Side-chain replacements in a nanobody against a DUF6985 domain-containing protein

The starting design was a nanobody that sat with all three CDR loops against a largely acidic surface of its target, a DUF6985 domain-containing protein from Gammaproteobacteria. None of the binders was made or tested; all structures and binding effects are predictions.

Target sequence: MDVADNIIEQLEKVGNDLEGEVIFPVLGNNVLLTLGLSGTGVVEPAHKESINWLHNNIKNLFPIIEKAVFNYYISVLPDYHLGLEEYAEELMPKIHDPEQVWNHVIDPGVFIFPEEEGGETHIEFECTFDVEHGLRVIFKNGKLIKVGLE

Starting nanobody: QVQLVESGGGLVQAGGSLRLSCAVSGRTVGIYAMGWFRQAPGKEREFVATIRLLRDRTLYADSVKGRFTISRDTAKNMVFLQMNSLKIEDTALYYCAVELVTSSSNGRPFENVDYWGQGTQVTVSS

This is the structural model for those sequences.
Amino acid sequence: MDVADNIIEQLEKVGNDLEGEVIFPVLGNNVLLTLGLSGTGVVEPAHKESINWLHNNIKNLFPIIEKAVFNYYISVLPDYHLGLEEYAEELMPKIHDPEQVWNHVIDPGVFIFPEEEGGETHIEFECTFDVEHGLRVIFKNGKLIKVGLE
Amino acid sequence: QVQLVESGGGLVQAGGSLRLSCAVSGRTVGIYAMGWFRQAPGKEREFVATIRLLRDRTLYADSVKGRFTISRDTAKNMVFLQMNSLKIEDTALYYCAVELVTSSSNGRPFENVDYWGQGTQVTVSS
């Protein structure tokens, strides 16, 4: 039984999704994985393929993800500081090294959309500076296509 | 400082319904999760329900699943607990709770509660 099969066996049905905490290399030992089932109500081959792809590729992708997230952080910092007011330095300090971004972009989760909804894989982070929307790193067909709000 | 004001408690007959509200004020920036705990006389405080601000993801204690629903009003910084099919065992002091995002959790809300309300009493009679 491969990695995706073992992971899927551990997930529970929650609403129209399958969910569970799983281990992904680099991302952590308690990563919330959600498989969107949409109208079919069943796991698709694409879900399995995306799980395996992410599991096998996340280590090589991480430097690319880190740089992209850092660039996003810097680009949106002035706008967020307006709303954060006196909490700006605490929640969203100006940073200079990309690795520092992980002090403020935390708790990754993974959402894998069904093919009928675009078949994207989203790595969704909590953000200390945006608890309502977080931050998404979005992949489709093995390529990073967007960093930002969904 | 976060201030939490609960309301909506009271006396209700078993099988009945009640809706609790919690107004969140003061510091509202950087809130990670809101929710409810309860404490019955002679028992320890126990988790009831939480809503994570990111995507409004909810989690419930097994004892209340299917009977209680947590929700929030993002515009008004309020959290609600709709309690249906109430049982005598639900009698307790219900506390609103808030966790800040800087309290760091491993993706699980309410591992560290930063602020508690004063509580609102719910009494279920036979």

Residues are numbered sequentially along each chain, not by an antibody scheme. In CDR1, R27 and V29 rested against target Y87, R27 formed a salt bridge with target E90, and Y32 lay against target E126. Binder R52, R55, R72 and R108 paired with target E126, E124, E132 and E21, respectively. Binder L53 and V101 contacted target V131, whose backbone was hydrogen-bonded to that of binder L54, while binder R57 leaned on target L32.

Step 1 combined R to F at position 27 with R to P at position 57, and came out far behind the starting design in the prediction. The variant could not be placed reliably on the target. Phenylalanine cannot form the salt bridge to target E90, and proline may have distorted CDR2 near target L32, but the two effects were not separated.

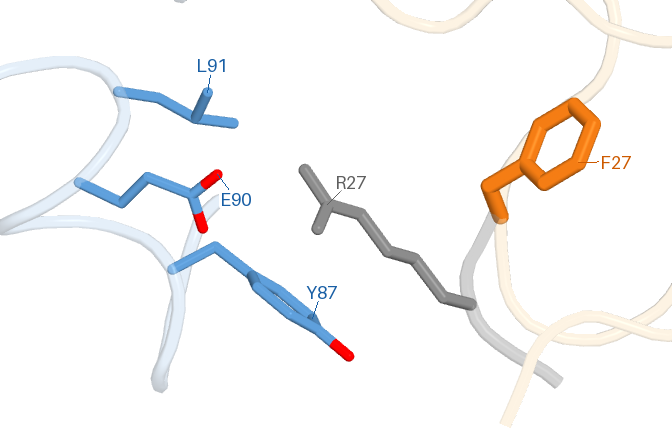
R to F at position 27, laid onto the earlier pose beside target Y87, E90 and L91, with the old side chain gray, the new one orange and target residues blue. Here and below, any dashes link polar atoms that lie close in one sampled model; the text follows the consensus of the predictions, so the two can differ.

In step 2, I to L at position 31 was predicted to weaken binding. Both side chains only grazed target V131 from CDR1, so the contacts did not explain the loss.

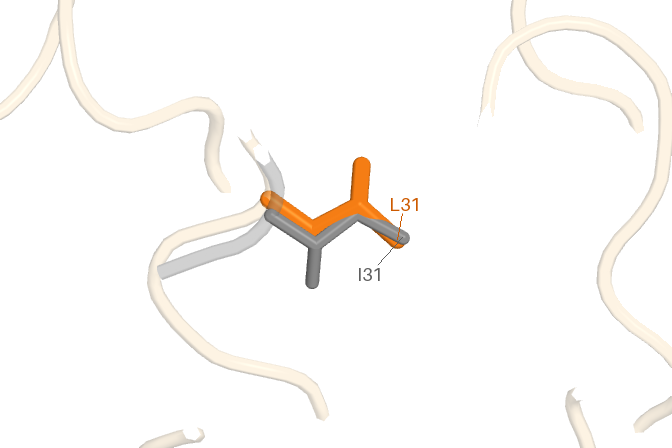
I to L at position 31, with no target residue near enough to be drawn.

Step 3, R to Y at position 27, gave a poorer predicted binder. No dependable pose emerged. Tyrosine could in principle stack on target Y87, but it lacks the positive charge that had complemented target E90.

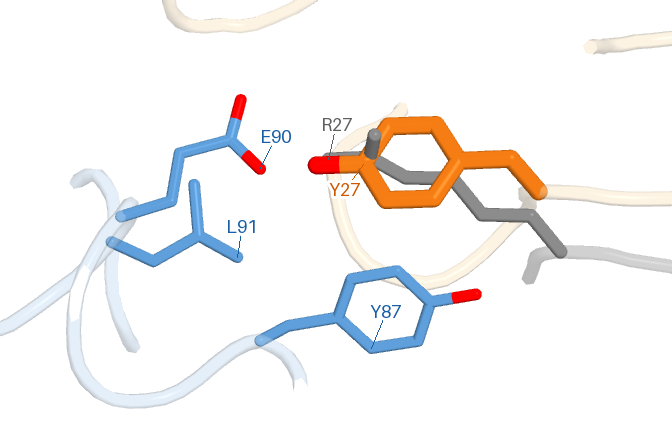
R to Y at position 27, with target Y87, E90 and L91.

Step 4, R to K at position 27, was strongly disfavored by the calculation. The binding mode became uncertain even though the charge was kept. This suggested that arginine's longer reach and flat guanidinium group mattered, letting one side chain lie against target Y87 while pairing with target E90.

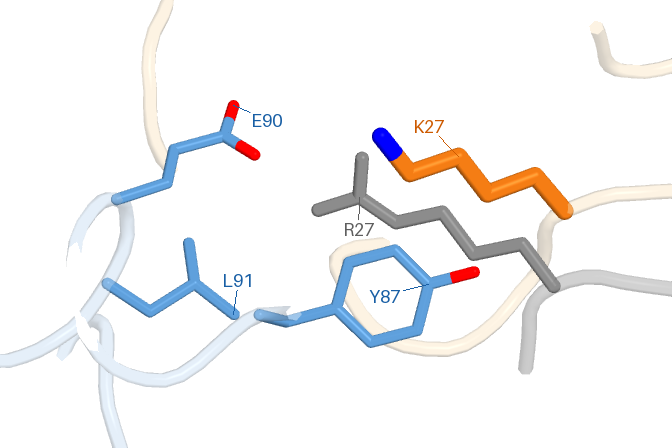
R to K at position 27, beside target Y87, E90 and L91.

In step 5, R to V at position 27 was predicted to weaken binding greatly. The complex was again poorly defined. Short, uncharged valine probably could reproduce neither the packing on target Y87 nor the salt bridge to target E90.

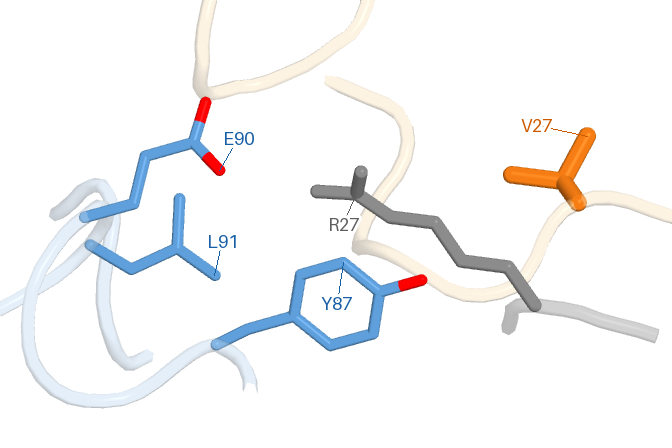
R to V at position 27, near target Y87, E90 and L91.

Step 6, L to N at position 54, left predicted binding about the same, and the starting design remained the running best. Leucine had touched target E126 and H133 and made the backbone hydrogen bond to target V131. Asparagine kept only the E126 contact; why the losses cost so little was unclear.

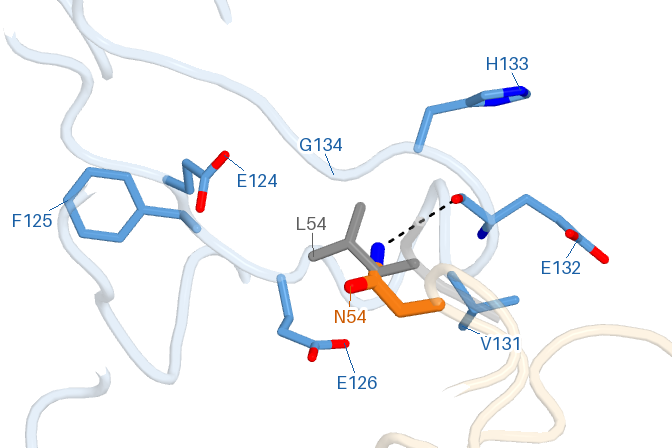
L to N at position 54, with target residues including E126, V131 and H133.

In step 7, S to R at position 104 was predicted to strengthen binding, and the variant became the running best. This CDR3 serine had made no lasting contact with the target. Arginine reached a target loop, lying against I106 and forming a salt bridge with D107. The gain plausibly came from a side chain long enough to bring a positive charge to that acidic residue.

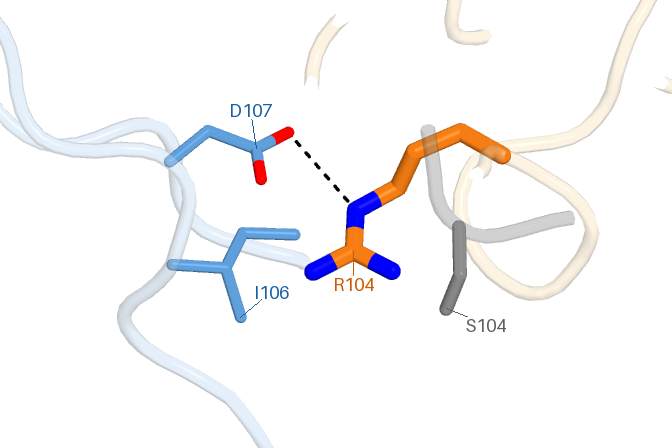
S to R at position 104, with target I106 and D107.

Step 8, V to L at position 29, came out behind the running best in the prediction. Leucine kept valine's contact with target Y87 and added one with target L84. The extra packing did not account for the result, although the longer side chain may have fitted less comfortably in CDR1.

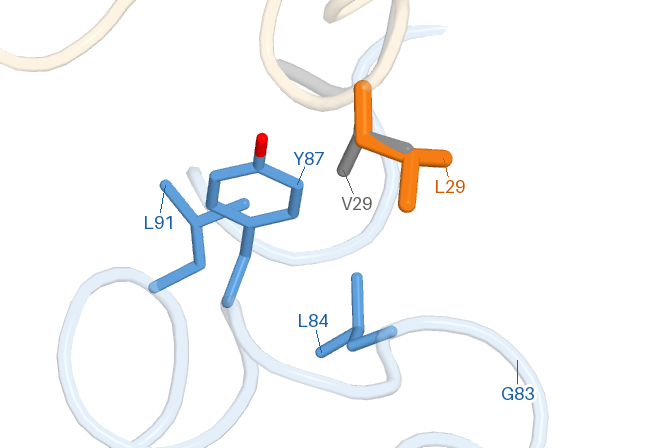
V to L at position 29, with target G83, L84, Y87 and L91.

Step 9 paired I to P at position 31 with R to T at position 52 and produced a much poorer predicted binder. Its position on the target could not be established. Threonine cannot replace the salt bridge to target E126, and proline may have strained CDR1 where isoleucine had brushed target V131; either could have been responsible.

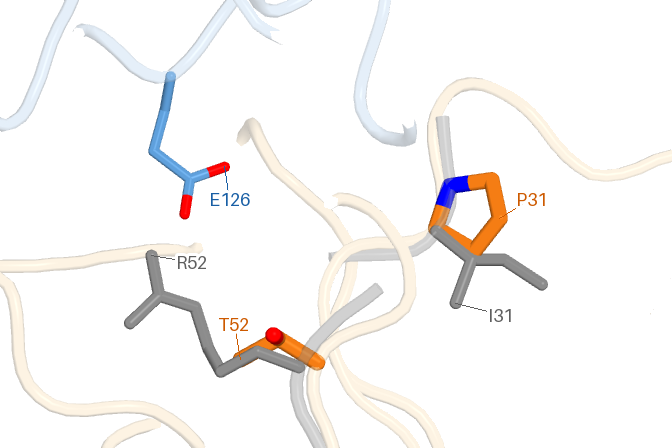
I to P at position 31 and R to T at position 52, laid onto the earlier pose beside target E126.

In step 10, R to Y at position 52 fell far behind in the prediction. The salt bridge to target E126 disappeared, and tyrosine found no stable contact in its place. A salt bridge that binder R57 made with target E19 in the running best was also lost, suggesting that R52 helped position CDR2 as a whole.

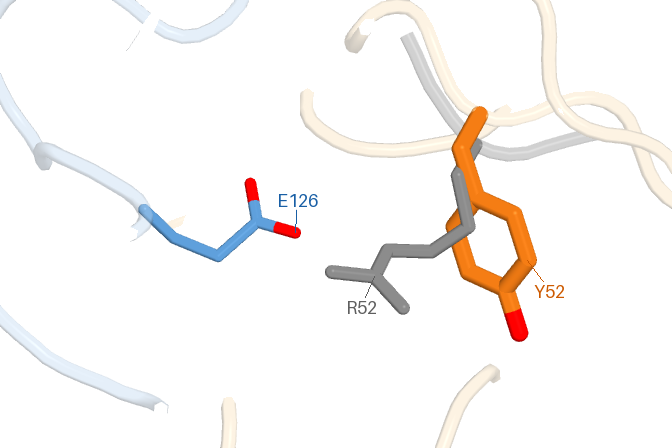
R to Y at position 52, with target E126.

Step 11 combined L to F at position 53 with E to T at position 99 and was favored by the calculation, so both joined R104 in the running best. Phenylalanine lay against target V131 as leucine had, neither residue at position 99 steadily touched the target, and binder T102 lost a contact with target E90. The contacts thus offered no clear explanation. A larger hydrophobic surface or the removal of a negative charge against an acidic target may have helped, but neither replacement was tried alone.

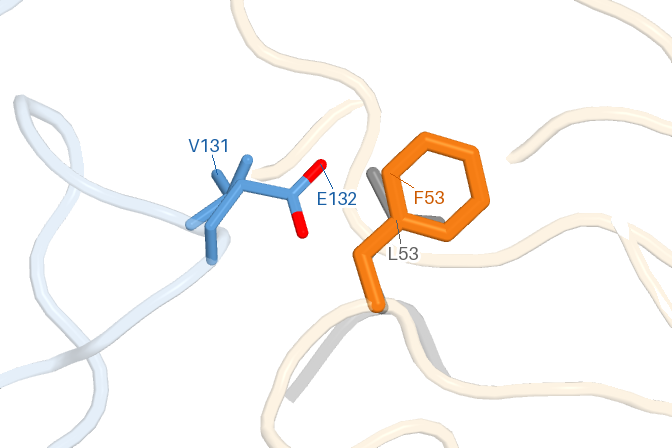
L to F at position 53, with target V131 and E132.

In step 12, V to Q at position 101 together with N to I at position 106 was predicted to weaken binding sharply. No trustworthy arrangement of the complex was found. Binder V101 had nestled against target T128 and V131, whereas N106 had only skimmed target D107. A longer, polar residue may have suited the valine site poorly, but its share of the loss was not isolated.

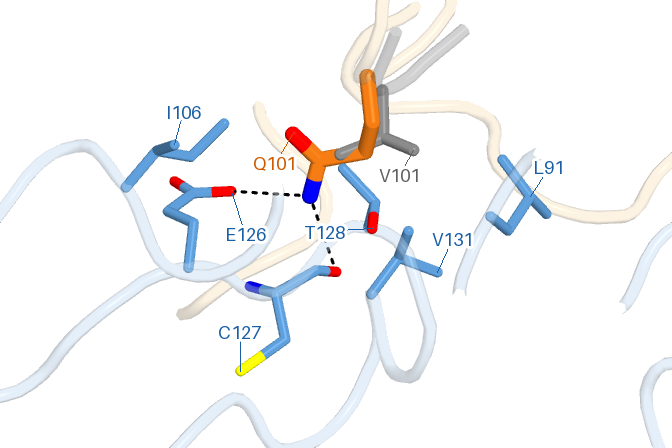
V to Q at position 101, with target residues including E126, T128 and V131.

Step 13, R to L at position 55, gave a far poorer predicted binder. Arginine had paired with target E124 while lying close to the like-charged target R136. Leucine made only glancing contact with target E132, and the bridge from binder R57 to target E19 was lost too. The pairing with E124 apparently outweighed any repulsion from R136.

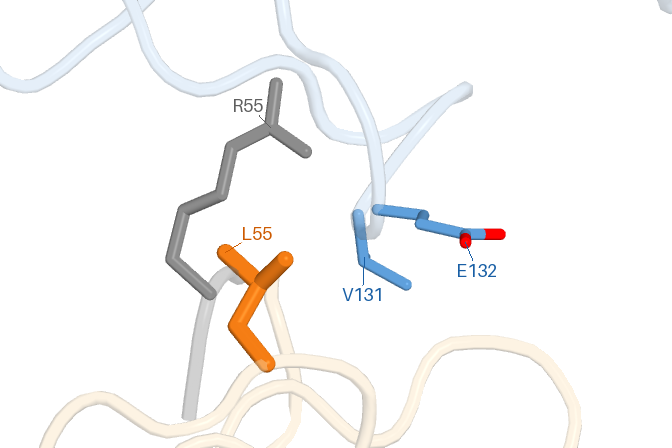
R to L at position 55, with the old binder laid onto the new pose near target V131 and E132.

In step 14, F to H at position 53 was disfavored by the calculation. Histidine exchanged packing on target V131 for a hydrogen bond to target E132. A hydrophobic side chain seemed to serve better here, perhaps because the new bond did not repay the cost of removing water from polar groups.

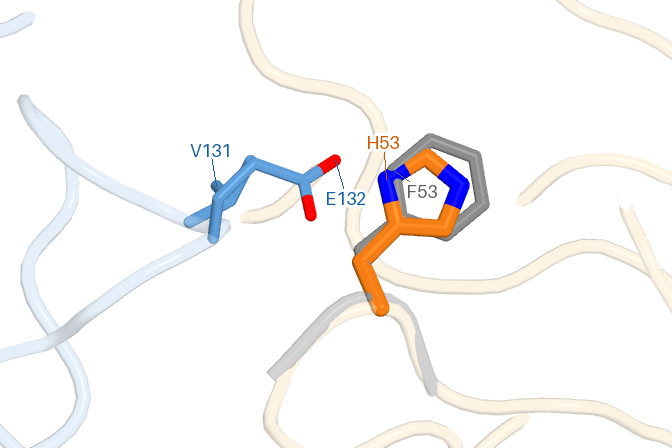
F to H at position 53, with target V131 and E132.

Step 15, R to I at position 27, came out far behind in the prediction. As with the earlier replacements here, the nanobody had no reliable placement. Hydrophobic bulk was apparently no substitute for arginine's combined hold on target Y87 and E90.

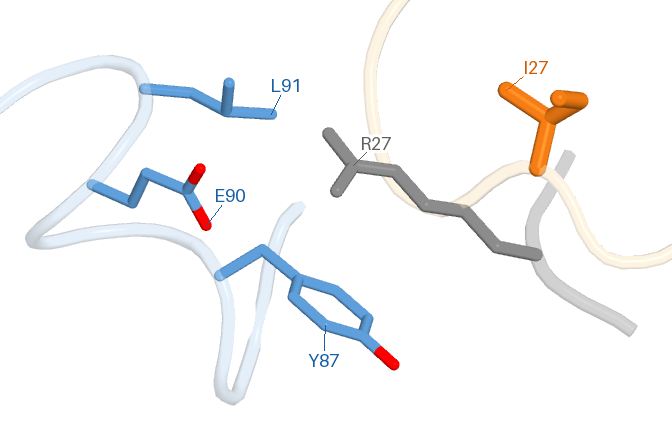
R to I at position 27, with target Y87, E90 and L91.

Step 16 joined Y to L at position 32 with G to S at position 107; predicted binding was essentially unchanged, and neither was kept. Leucine preserved the contact with target E126, while serine lost glycine's backbone hydrogen bond to target D107 and scarcely reached target E21. The salt bridge to target D107 passed from binder R104 to R52, and binder F53 left target V131. Gains and losses may have cancelled.

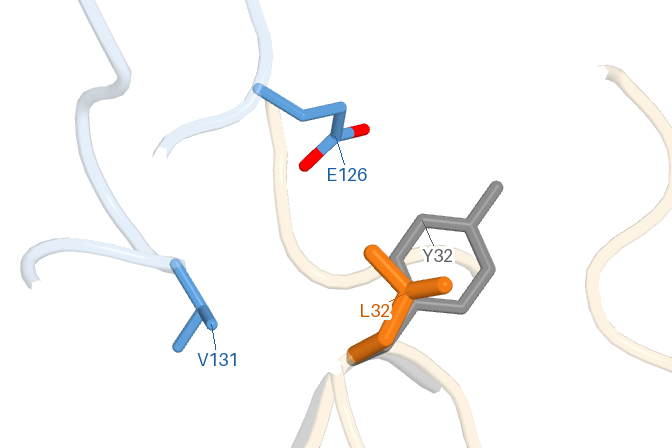
Y to L at position 32, with target E126 and V131.

In step 17, Y to N at position 32 gave a better predicted binder and was carried forward. Where tyrosine had simply rested on target E126, asparagine hydrogen-bonded to it and touched both E126 and V131. Binder V101 also gained contact with target E126, binder R52 took over target D107 from R104, and binder F53 left target V131. Those last two shifts had also occurred in step 16 without a net benefit, so the small amide's hydrogen bond and the added packing were the likelier sources of the gain.

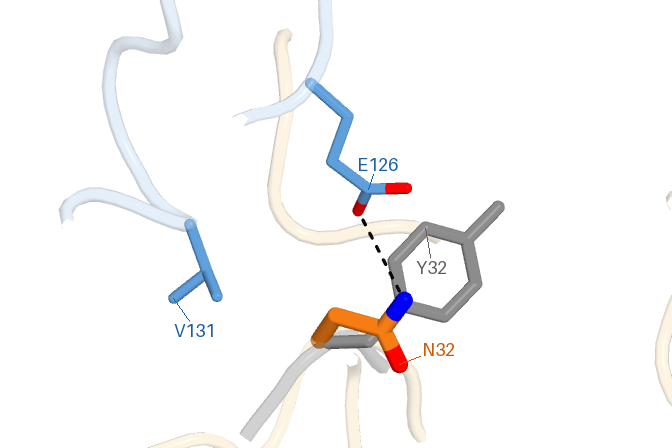
Y to N at position 32, with target E126 and V131.

This design was the best overall and a far better predicted binder than the start, with a confidently modelled interface. It carried Y to N at position 32, L to F at position 53, E to T at position 99 and S to R at position 104.

Final nanobody: QVQLVESGGGLVQAGGSLRLSCAVSGRTVGINAMGWFRQAPGKEREFVATIRFLRDRTLYADSVKGRFTISRDTAKNMVFLQMNSLKIEDTALYYCAVTLVTSRSNGRPFENVDYWGQGTQVTVSS

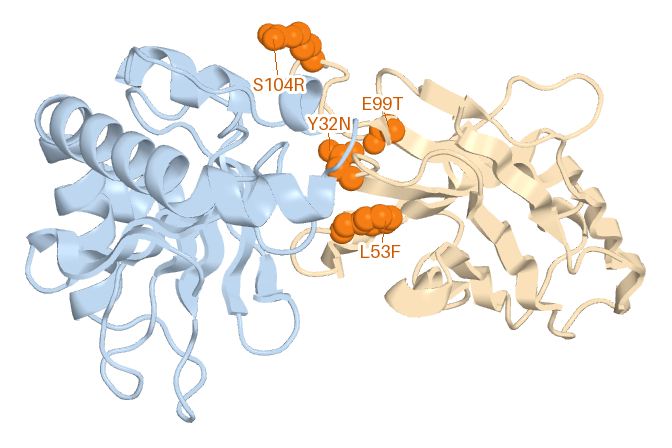
The final complex, with the target pale blue, the binder pale orange and side chains that differ from the start as orange spheres.

Against this target, the predictions favored arginines that reach acidic side chains: binder R27 at target E90 and the nearby Y87 ring, R52 at target E126 and D107, and R55 at target E124, supported by R57 and R72 at target E19 and E132. Arginine at position 104 helped when introduced, although its contacts did not persist in the final model. Around target E126, V131 and E132, the favored design had a small hydrogen-bonding residue at position 32, a hydrophobic one at 53 and valine at 101, while position 54 tolerated leucine or asparagine. The calculation argued against replacing arginine at 27, even with lysine, or exchanging it at 52 or 55 for the uncharged residues tried, and against leucine at 29 or 31 and histidine at 53.